# Mutational analysis of a nanobody against Prebacteriocin

The target is Prebacteriocin from Lactobacillaceae.

Target sequence: MINHGAVKQLLDQLSQAYGDPEVKQSAAAQKMIFASAQELEKSQDCDLVATKLCKEMVLSYWFHQNNFPKALIVLHHQIKSRAIKYDAMAITSMMLTSWF

Starting nanobody, numbered sequentially: QVQLVESGGGSVQPGESLRLSCQASGRIFFINSMAWYRQAPGKQRELVARIRDSGSTEYGDSAWGRFTISRDNTRNTVYLQMTSLNVEDTAVYYCNGDLVRVSNGGLAYDYWGRGTQVTVSS

Backbone model:
Amino acid sequence: MINHGAVKQLLDQLSQAYGDPEVKQSAAAQKMIFASAQELEKSQDCDLVATKLCKEMVLSYWFHQNNFPKALIVLHHQIKSRAIKYDAMAITSMMLTSWF
Amino acid sequence: QVQLVESGGGSVQPGESLRLSCQASGRIFFINSMAWYRQAPGKQRELVARIRDSGSTEYGDSAWGRFTISRDNTRNTVYLQMTSLNVEDTAVYYCNGDLVRVSNGGLAYDYWGRGTQVTVSS
Repeated sequence: MINHGAVKQLLDQLSQAYGDPEVKQSAAAQKMIFASAQELEKSQDCDLVATKLCKEMVLSYWFHQNNFPKALIVLHHQIKSRAIKYDAMAITSMMLTSWF
Repeated sequence: QVQLVESGGGSVQPGESLRLSCQASGRIFFINSMAWYRQAPGKQRELVARIRDSGSTEYGDSAWGRFTISRDNTRNTVYLQMTSLNVEDTAVYYCNGDLVRVSNGGLAYDYWGRGTQVTVSS
């Protein structure tokens, strides 16, 4: 069963970040957030979208530390628990696969 | 399916006040601005007030000093508080939204409500 409340919550978090003045000045940040919203609408999979977006934000932070919008830091904190849960499940699956 | 629904219109006497509401519903990713326009019979539709995502406002010449636009971001609702109404304010008042939907590839489009009648007569 798709959790419509979680999808709406994540879309709202993405929308809030999208409207931030620092994010509006960064075409890359806006594109990253909007692409995540598109994938979320299509897949309805909050954990997968959060995982991909968190990884992308961490990489962007590494390369652009002095210019990284604070709203993306806030967004990362809002969604990272979904990404951690998804990554843990993926690691467990890889371990099980290697035993067989 | 975006929908803008106006409410609060009606008949009042000169000098009285009205508060219009417009609620935006449907799959909306981001609201760039919401606005009120009005159209009196035989006249062109004109801007009354606009409020942007930043909170900045713009007022048409006929509304300045008498009308106040405000927004409730938690409900995607915009209000128009109209005071000191006169017969020249009689018109259909339309809600307008400059909205981004995921399905539009990030493009913003203008959406319109069906309007609410405001009638000022003695």

All structures and binding outcomes here come from computed predictions rather than measurements.

## Round 1

The binder mutations are F to L at positions 29 and 30 in CDR1, and V to R at position 100 in CDR3. F29 rests against target L14, S15, Y18, F34 and A37, F30 covers target Y18 and G19, and V100 grazes target F34. Predicted binding drops sharply. No reliable pose emerges, so the cause could be the lost rings, the added charge or both.

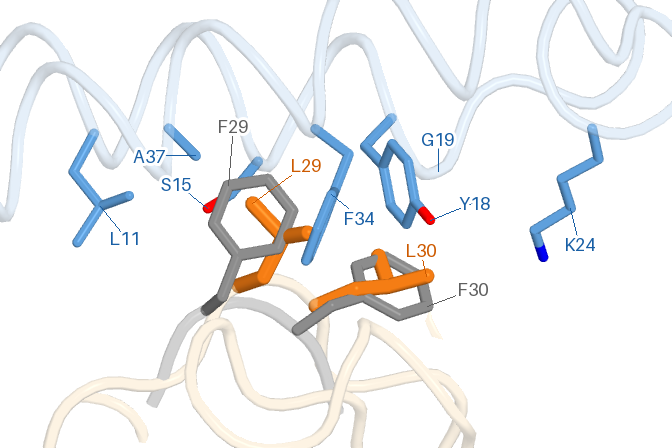
F to L at positions 29 and 30 near target S15, Y18 and F34, with old side chains gray, new ones orange and target residues blue. Throughout, dashed lines are the polar contacts of just the one model drawn; some don't hold up in repeat predictions, and the text doesn't count them.

## Round 2

The binder takes F to W at position 29 and D to S at position 53 in CDR2. F29 lies between target Y18 and A37, while D53 forms a salt bridge with target K24. The predicted binding outlook is strongly negative. The binder cannot be placed confidently, perhaps because tryptophan is bulkier or because serine cannot pair charges with lysine.

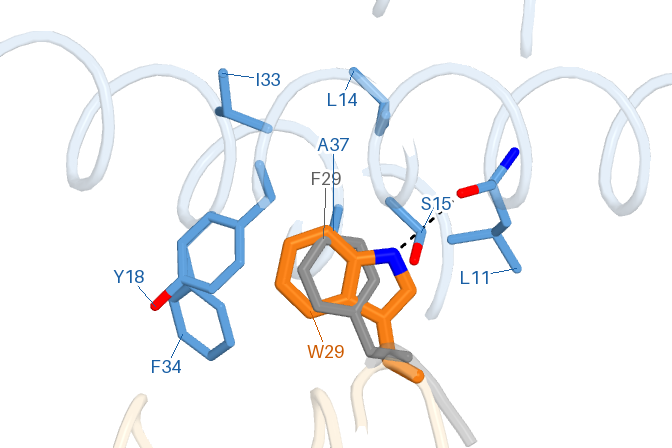
F to W at position 29, with target L14, Y18 and F34.

## Round 3

F to L at position 30 accompanies G to I at position 106 in CDR3. Binder F30 contacts target Y18 and G19, and G106 skims target Y18 and F34. With both mutations, the modelled complex is much weaker. Its geometry is uncertain; the loss of either an aromatic contact or glycine's flexibility may be responsible.

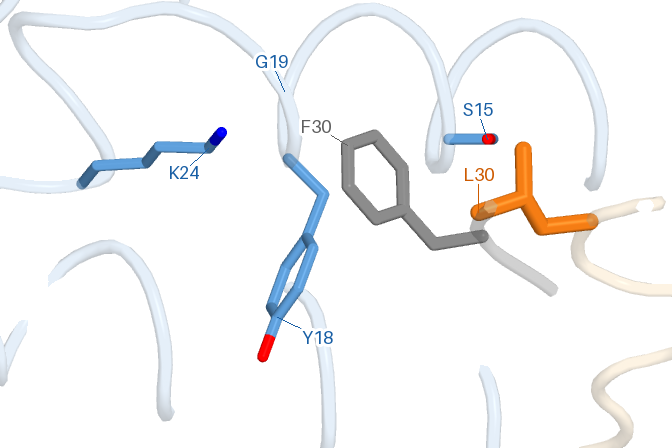
F to L at position 30, with target Y18 and G19.

## Round 4

F to L at positions 29 and 30 recurs without other mutations, replacing the two binder rings that meet target Y18. The prediction places this variant far below the baseline. No dependable pose forms, so this pair suffices for a loss like that in round 1. Leucine is also hydrophobic, suggesting that ring size or shape matters at one or both positions.

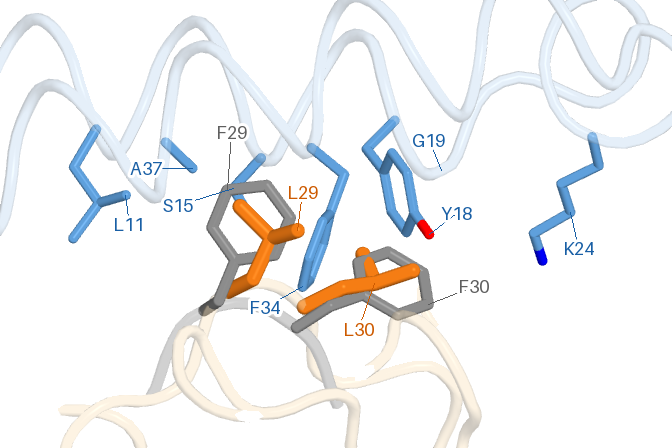
F to L at positions 29 and 30, with target Y18, G19 and A37.

## Round 5

The binder receives V to D at position 100 and G to L at position 106. Both original residues lightly touch target F34. The computed effect is highly unfavorable for binding. There is no trustworthy pose, but a charge beside the target's ring or a less flexible loop could be costly.

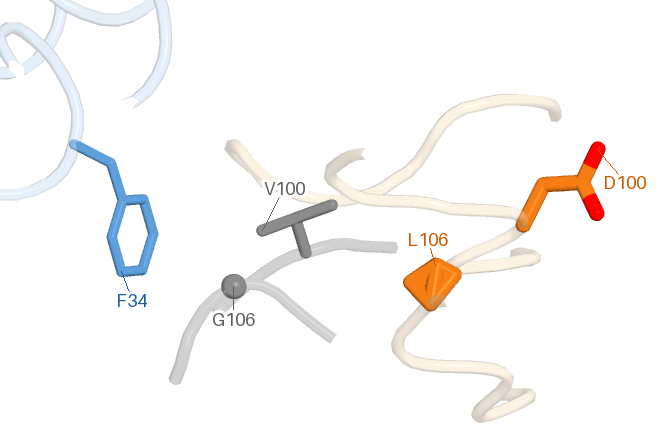
V to D at position 100 and G to L at position 106, overlaid on the earlier pose beside target F34.

## Round 6

The mutations are F to N at position 29, F to Y at position 30 and R to M at position 101. Both binder phenylalanines contact target Y18, and R101 in CDR3 brushes target F34. Modelled binding falls steeply. No clear arrangement results, plausibly because small, polar asparagine suits the nonpolar patch poorly, although its effect is not isolated.

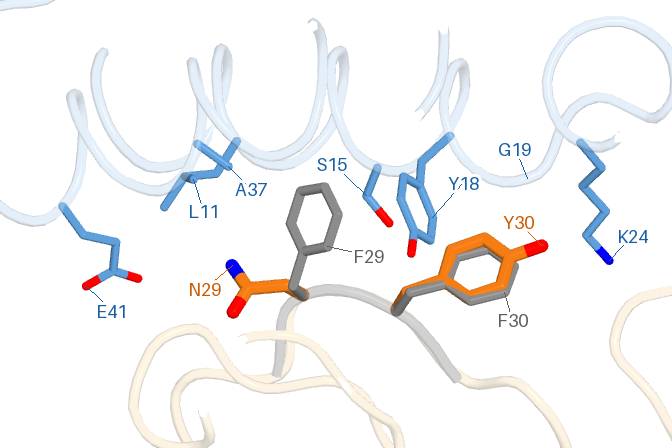
F to N at position 29 and F to Y at position 30, overlaid on the earlier pose near target S15, Y18 and A37.

## Round 7

The binder takes F to H at position 30 and G to D at position 105 in CDR3. F30 lies against target Y18 and G19, while G105 scarcely reaches target F34. The predicted outlook is positive, and both mutations enter the baseline.

H30 keeps the Y18 contact and hydrogen-bonds to both the backbone and side chain of target S15, while D105 stays peripheral. Binder V100 now packs against target F34, and V102 loses target A37. Histidine's combination of a flat ring and polar nitrogens may explain the gain, though D105 could contribute.

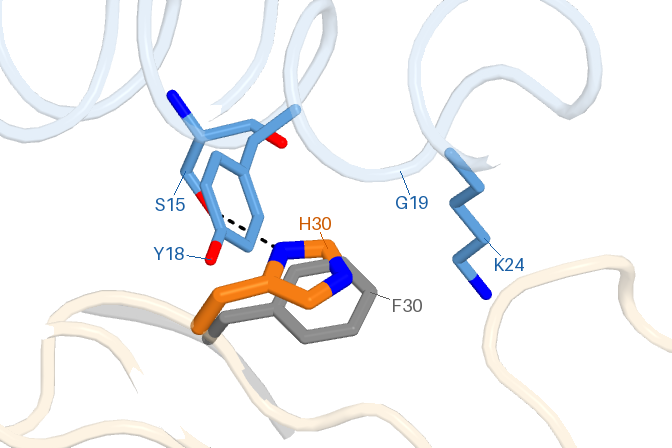
F to H at position 30, with target S15 and Y18.

## Round 8

The mutations are D to N at position 53, V to A at position 100 and D to L at position 105. Binder D53 pairs with target K24, while V100 rests on target F34 and D105 grazes it. The resulting complex is predicted to be far weaker. It has no reliable pose. As in round 2, the charge at position 53 disappears, which hints that the salt bridge matters, but neither round tests it alone.

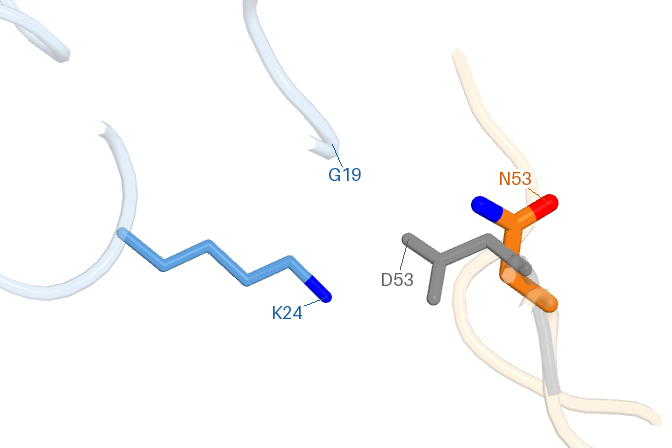
D to N at position 53, with target G19 and K24.

## Round 9

This round combines F to W at position 29, H to F at position 30 and V to I at position 100. Binder F29 fills the nonpolar patch, H30 bonds to target S15, and V100 meets target F34. The prediction puts the variant about level with the baseline, which is retained.

W29 additionally reaches target L11 and I33 and hydrogen-bonds to the L11 backbone. F30 gives up histidine's hydrogen bonds, and I100 contacts target Y18 instead of F34, so gains and losses may cancel. Because tryptophan fits here, the lost salt bridge becomes the likelier cause in round 2, although the backgrounds differ.

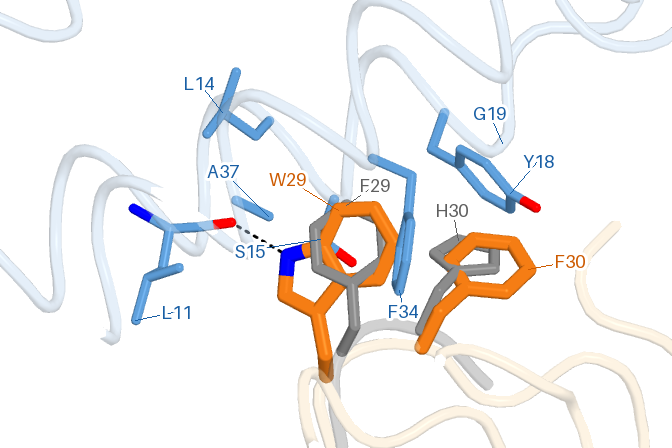
F to W at position 29 and H to F at position 30, with target L11, S15 and Y18.

## Round 10

CDR3 receives V to I at position 102 and G to W at position 106. Binder V102 contacts target Q38 and E41 and bonds to Q38 through its backbone; the G106 backbone bonds to target Y18. The computed effect is favorable, and both mutations carry forward.

Both hydrogen bonds persist. I102 adds target A37, and W106 lies across target Q30, K31 and F34. Elsewhere, binder F29 gains target I33 and V100 gains target Y18. The larger side chains probably bury more helical surface, though their contributions are not separated.

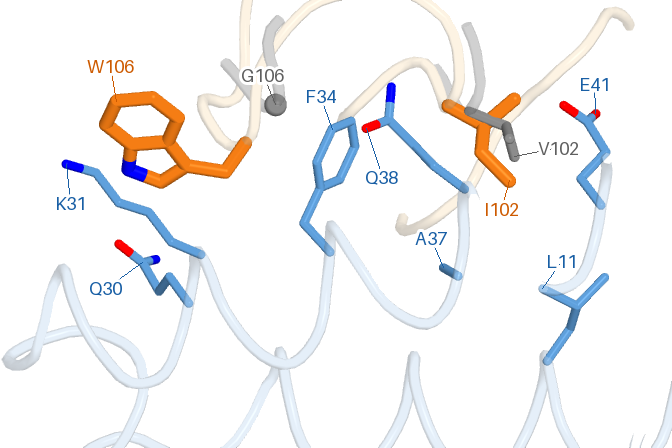
V to I at position 102 and G to W at position 106, with target Q30, K31, F34, A37 and Q38.

## Round 11

The CDR3 mutations are L to I at position 99 and N to R at position 104. Binder L99 has no persistent target contact, and N104 only brushes target F34 and Q38. Predicted binding holds roughly steady, and neither mutation is kept. The replacements are equally peripheral, which probably explains the lack of effect.

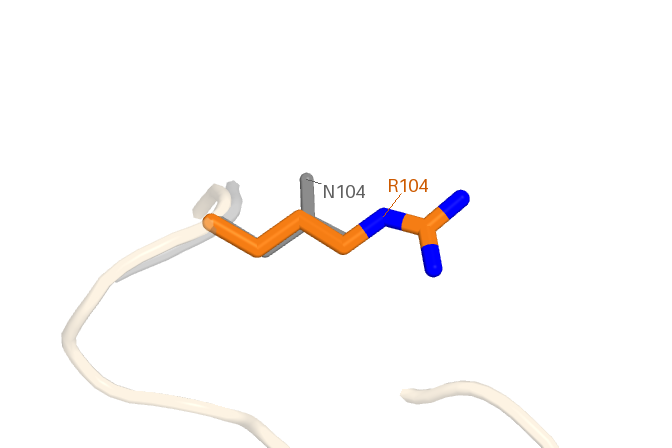
N to R at position 104, with no target residue close enough to draw.

## Round 12

CDR1 takes F to R at position 29 and N to G at position 32. Binder F29 sits among target L14, Y18, I33 and F34, while N32 skims target Y18 and K24. The modelled outlook is strongly negative. No confident placement emerges. Arginine's charge likely suits the nonpolar patch poorly, and glycine may also loosen the loop.

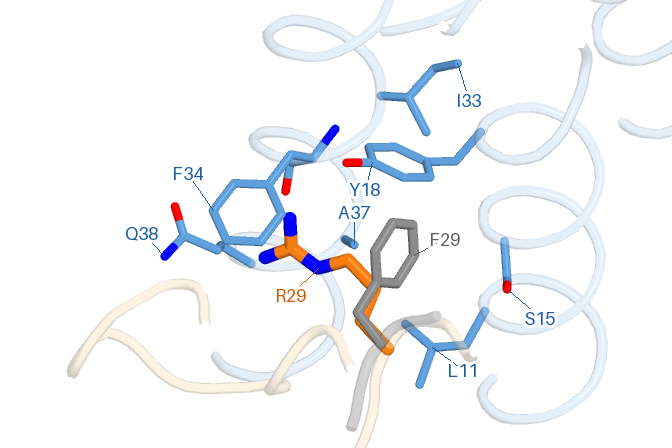
F to R at position 29, overlaid on the earlier pose near target Y18, I33 and F34.

## Round 13

F to D at position 29 is paired with I to L at position 102. Binder F29 occupies the same patch, and I102 lies along target A37, Q38 and E41. With these mutations, the expected complex is much weaker. Its pose is unresolved. Burying a carboxylate is a plausible penalty, though leucine's different branching may also matter.

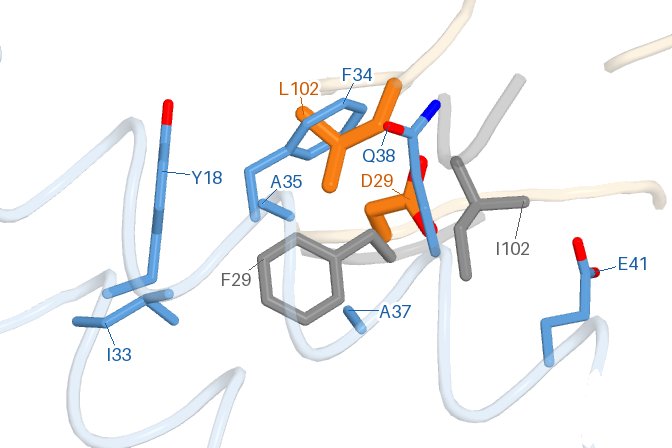
F to D at position 29 and I to L at position 102, overlaid on the earlier pose near target Y18, A37 and Q38.

## Round 14

The binder receives L to I at position 99, R to N at position 101 and N to R at position 104. L99 makes no steady contact, while R101 and N104 graze target F34. The prediction ranks this variant above the baseline, and all three mutations are kept.

The new residues remain marginal to the interface, and binder F29 loses its packing against target F34. Comparison with round 11 points to the mutation at position 101, at least alongside the other two. The contacts do not explain the gain.

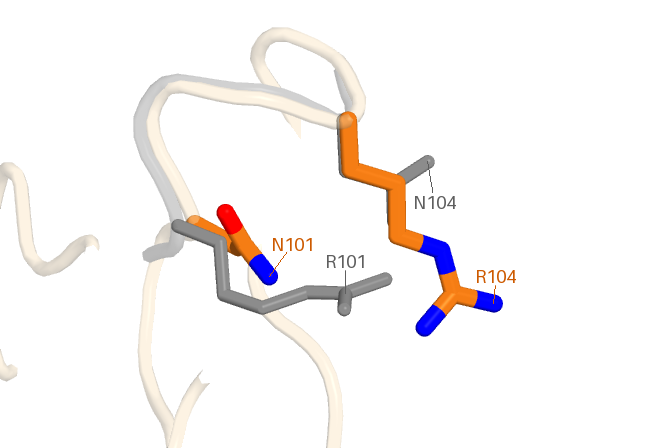
R to N at position 101 and N to R at position 104, with no target residue close enough to draw.

## Round 15

The mutations are F to M at position 29 and N to V at position 32. Binder F29 contacts target L14, S15, Y18, I33 and A37, with a backbone hydrogen bond to S15; N32 lightly touches target Y18 and K24. The computed effect is highly unfavorable.

M29 gains target F34 but loses L14 and S15, including the hydrogen bond, while V32 stays peripheral. A flexible chain may fill this site less well than a ring, though valine could share responsibility.

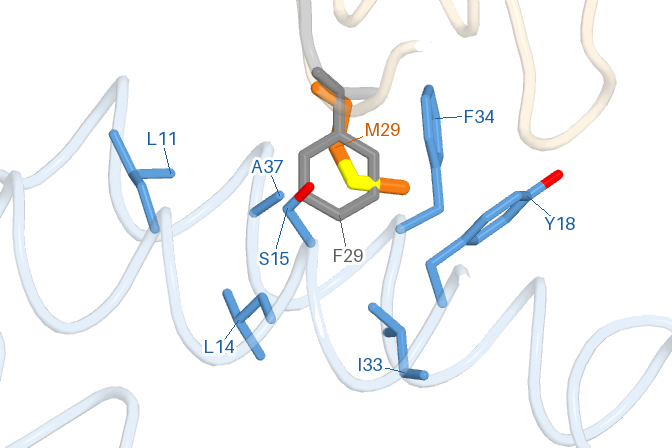
F to M at position 29, with target L14, S15, Y18 and F34.

## Round 16

CDR3 takes N to G at position 101 and W to G at position 106. Binder N101 brushes target F34, and W106 covers target Q30, K31 and F34. Predicted binding drops, so the baseline stands.

G101 remains marginal, and G106 keeps only the backbone bond to target Y18. Binder F29 regains target F34, and the R104 backbone bonds to target Q38. These gains apparently do not offset the lost tryptophan packing or the added loop flexibility.

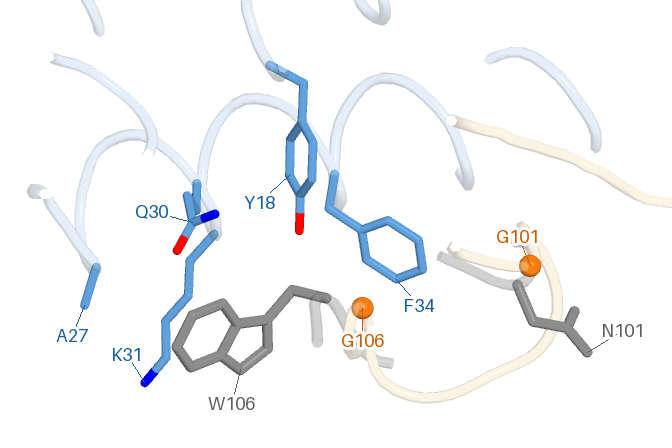
N to G at position 101 and W to G at position 106, with target Y18, Q30, K31 and F34.

## Final design and target preferences

The best design comes from round 14 and is predicted to bind far better than the start. It carries H30 and D105 from round 7, I102 and W106 from round 10, and I99, N101 and R104 from round 14.

Final sequence: QVQLVESGGGSVQPGESLRLSCQASGRIFHINSMAWYRQAPGKQRELVARIRDSGSTEYGDSAWGRFTISRDNTRNTVYLQMTSLNVEDTAVYYCNGDIVNISRDWLAYDYWGRGTQVTVSS

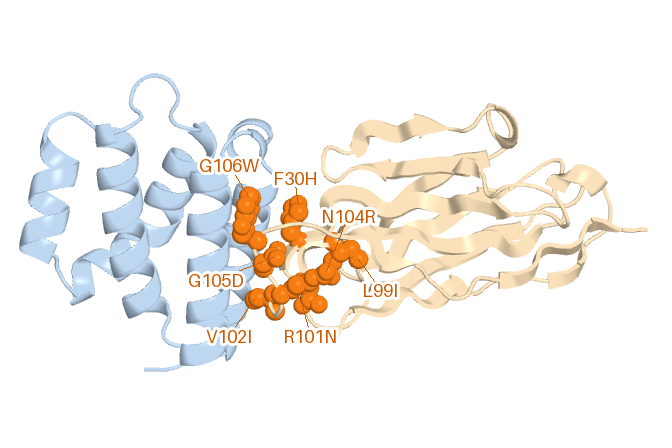
The final complex, with the target pale blue, the binder pale orange and side chains that differ from the start as orange spheres.

The predictions favor an aromatic residue at binder position 29, against the helical patch around target L14, Y18, I33 and A37. Phenylalanine serves, and tryptophan is tolerated in one background. At position 30 they favor histidine, which contacts target Y18 while hydrogen-bonding to S15. In CDR3, hydrophobic V100, I102 and W106 cover target Y18 and the surface from Q30 to E41. Binder R27 and D53 add salt bridges to target E41 and K24, respectively, although R27 is never varied. Asparagine is preferred to arginine at position 101 for no evident structural reason.

The predictions disfavor variants with non-aromatic residues at position 29, leucine at 30, a neutral residue at 53, a charged or very small residue at 100, or glycine in place of W106. Each of these cautions rests on mutations made in combination.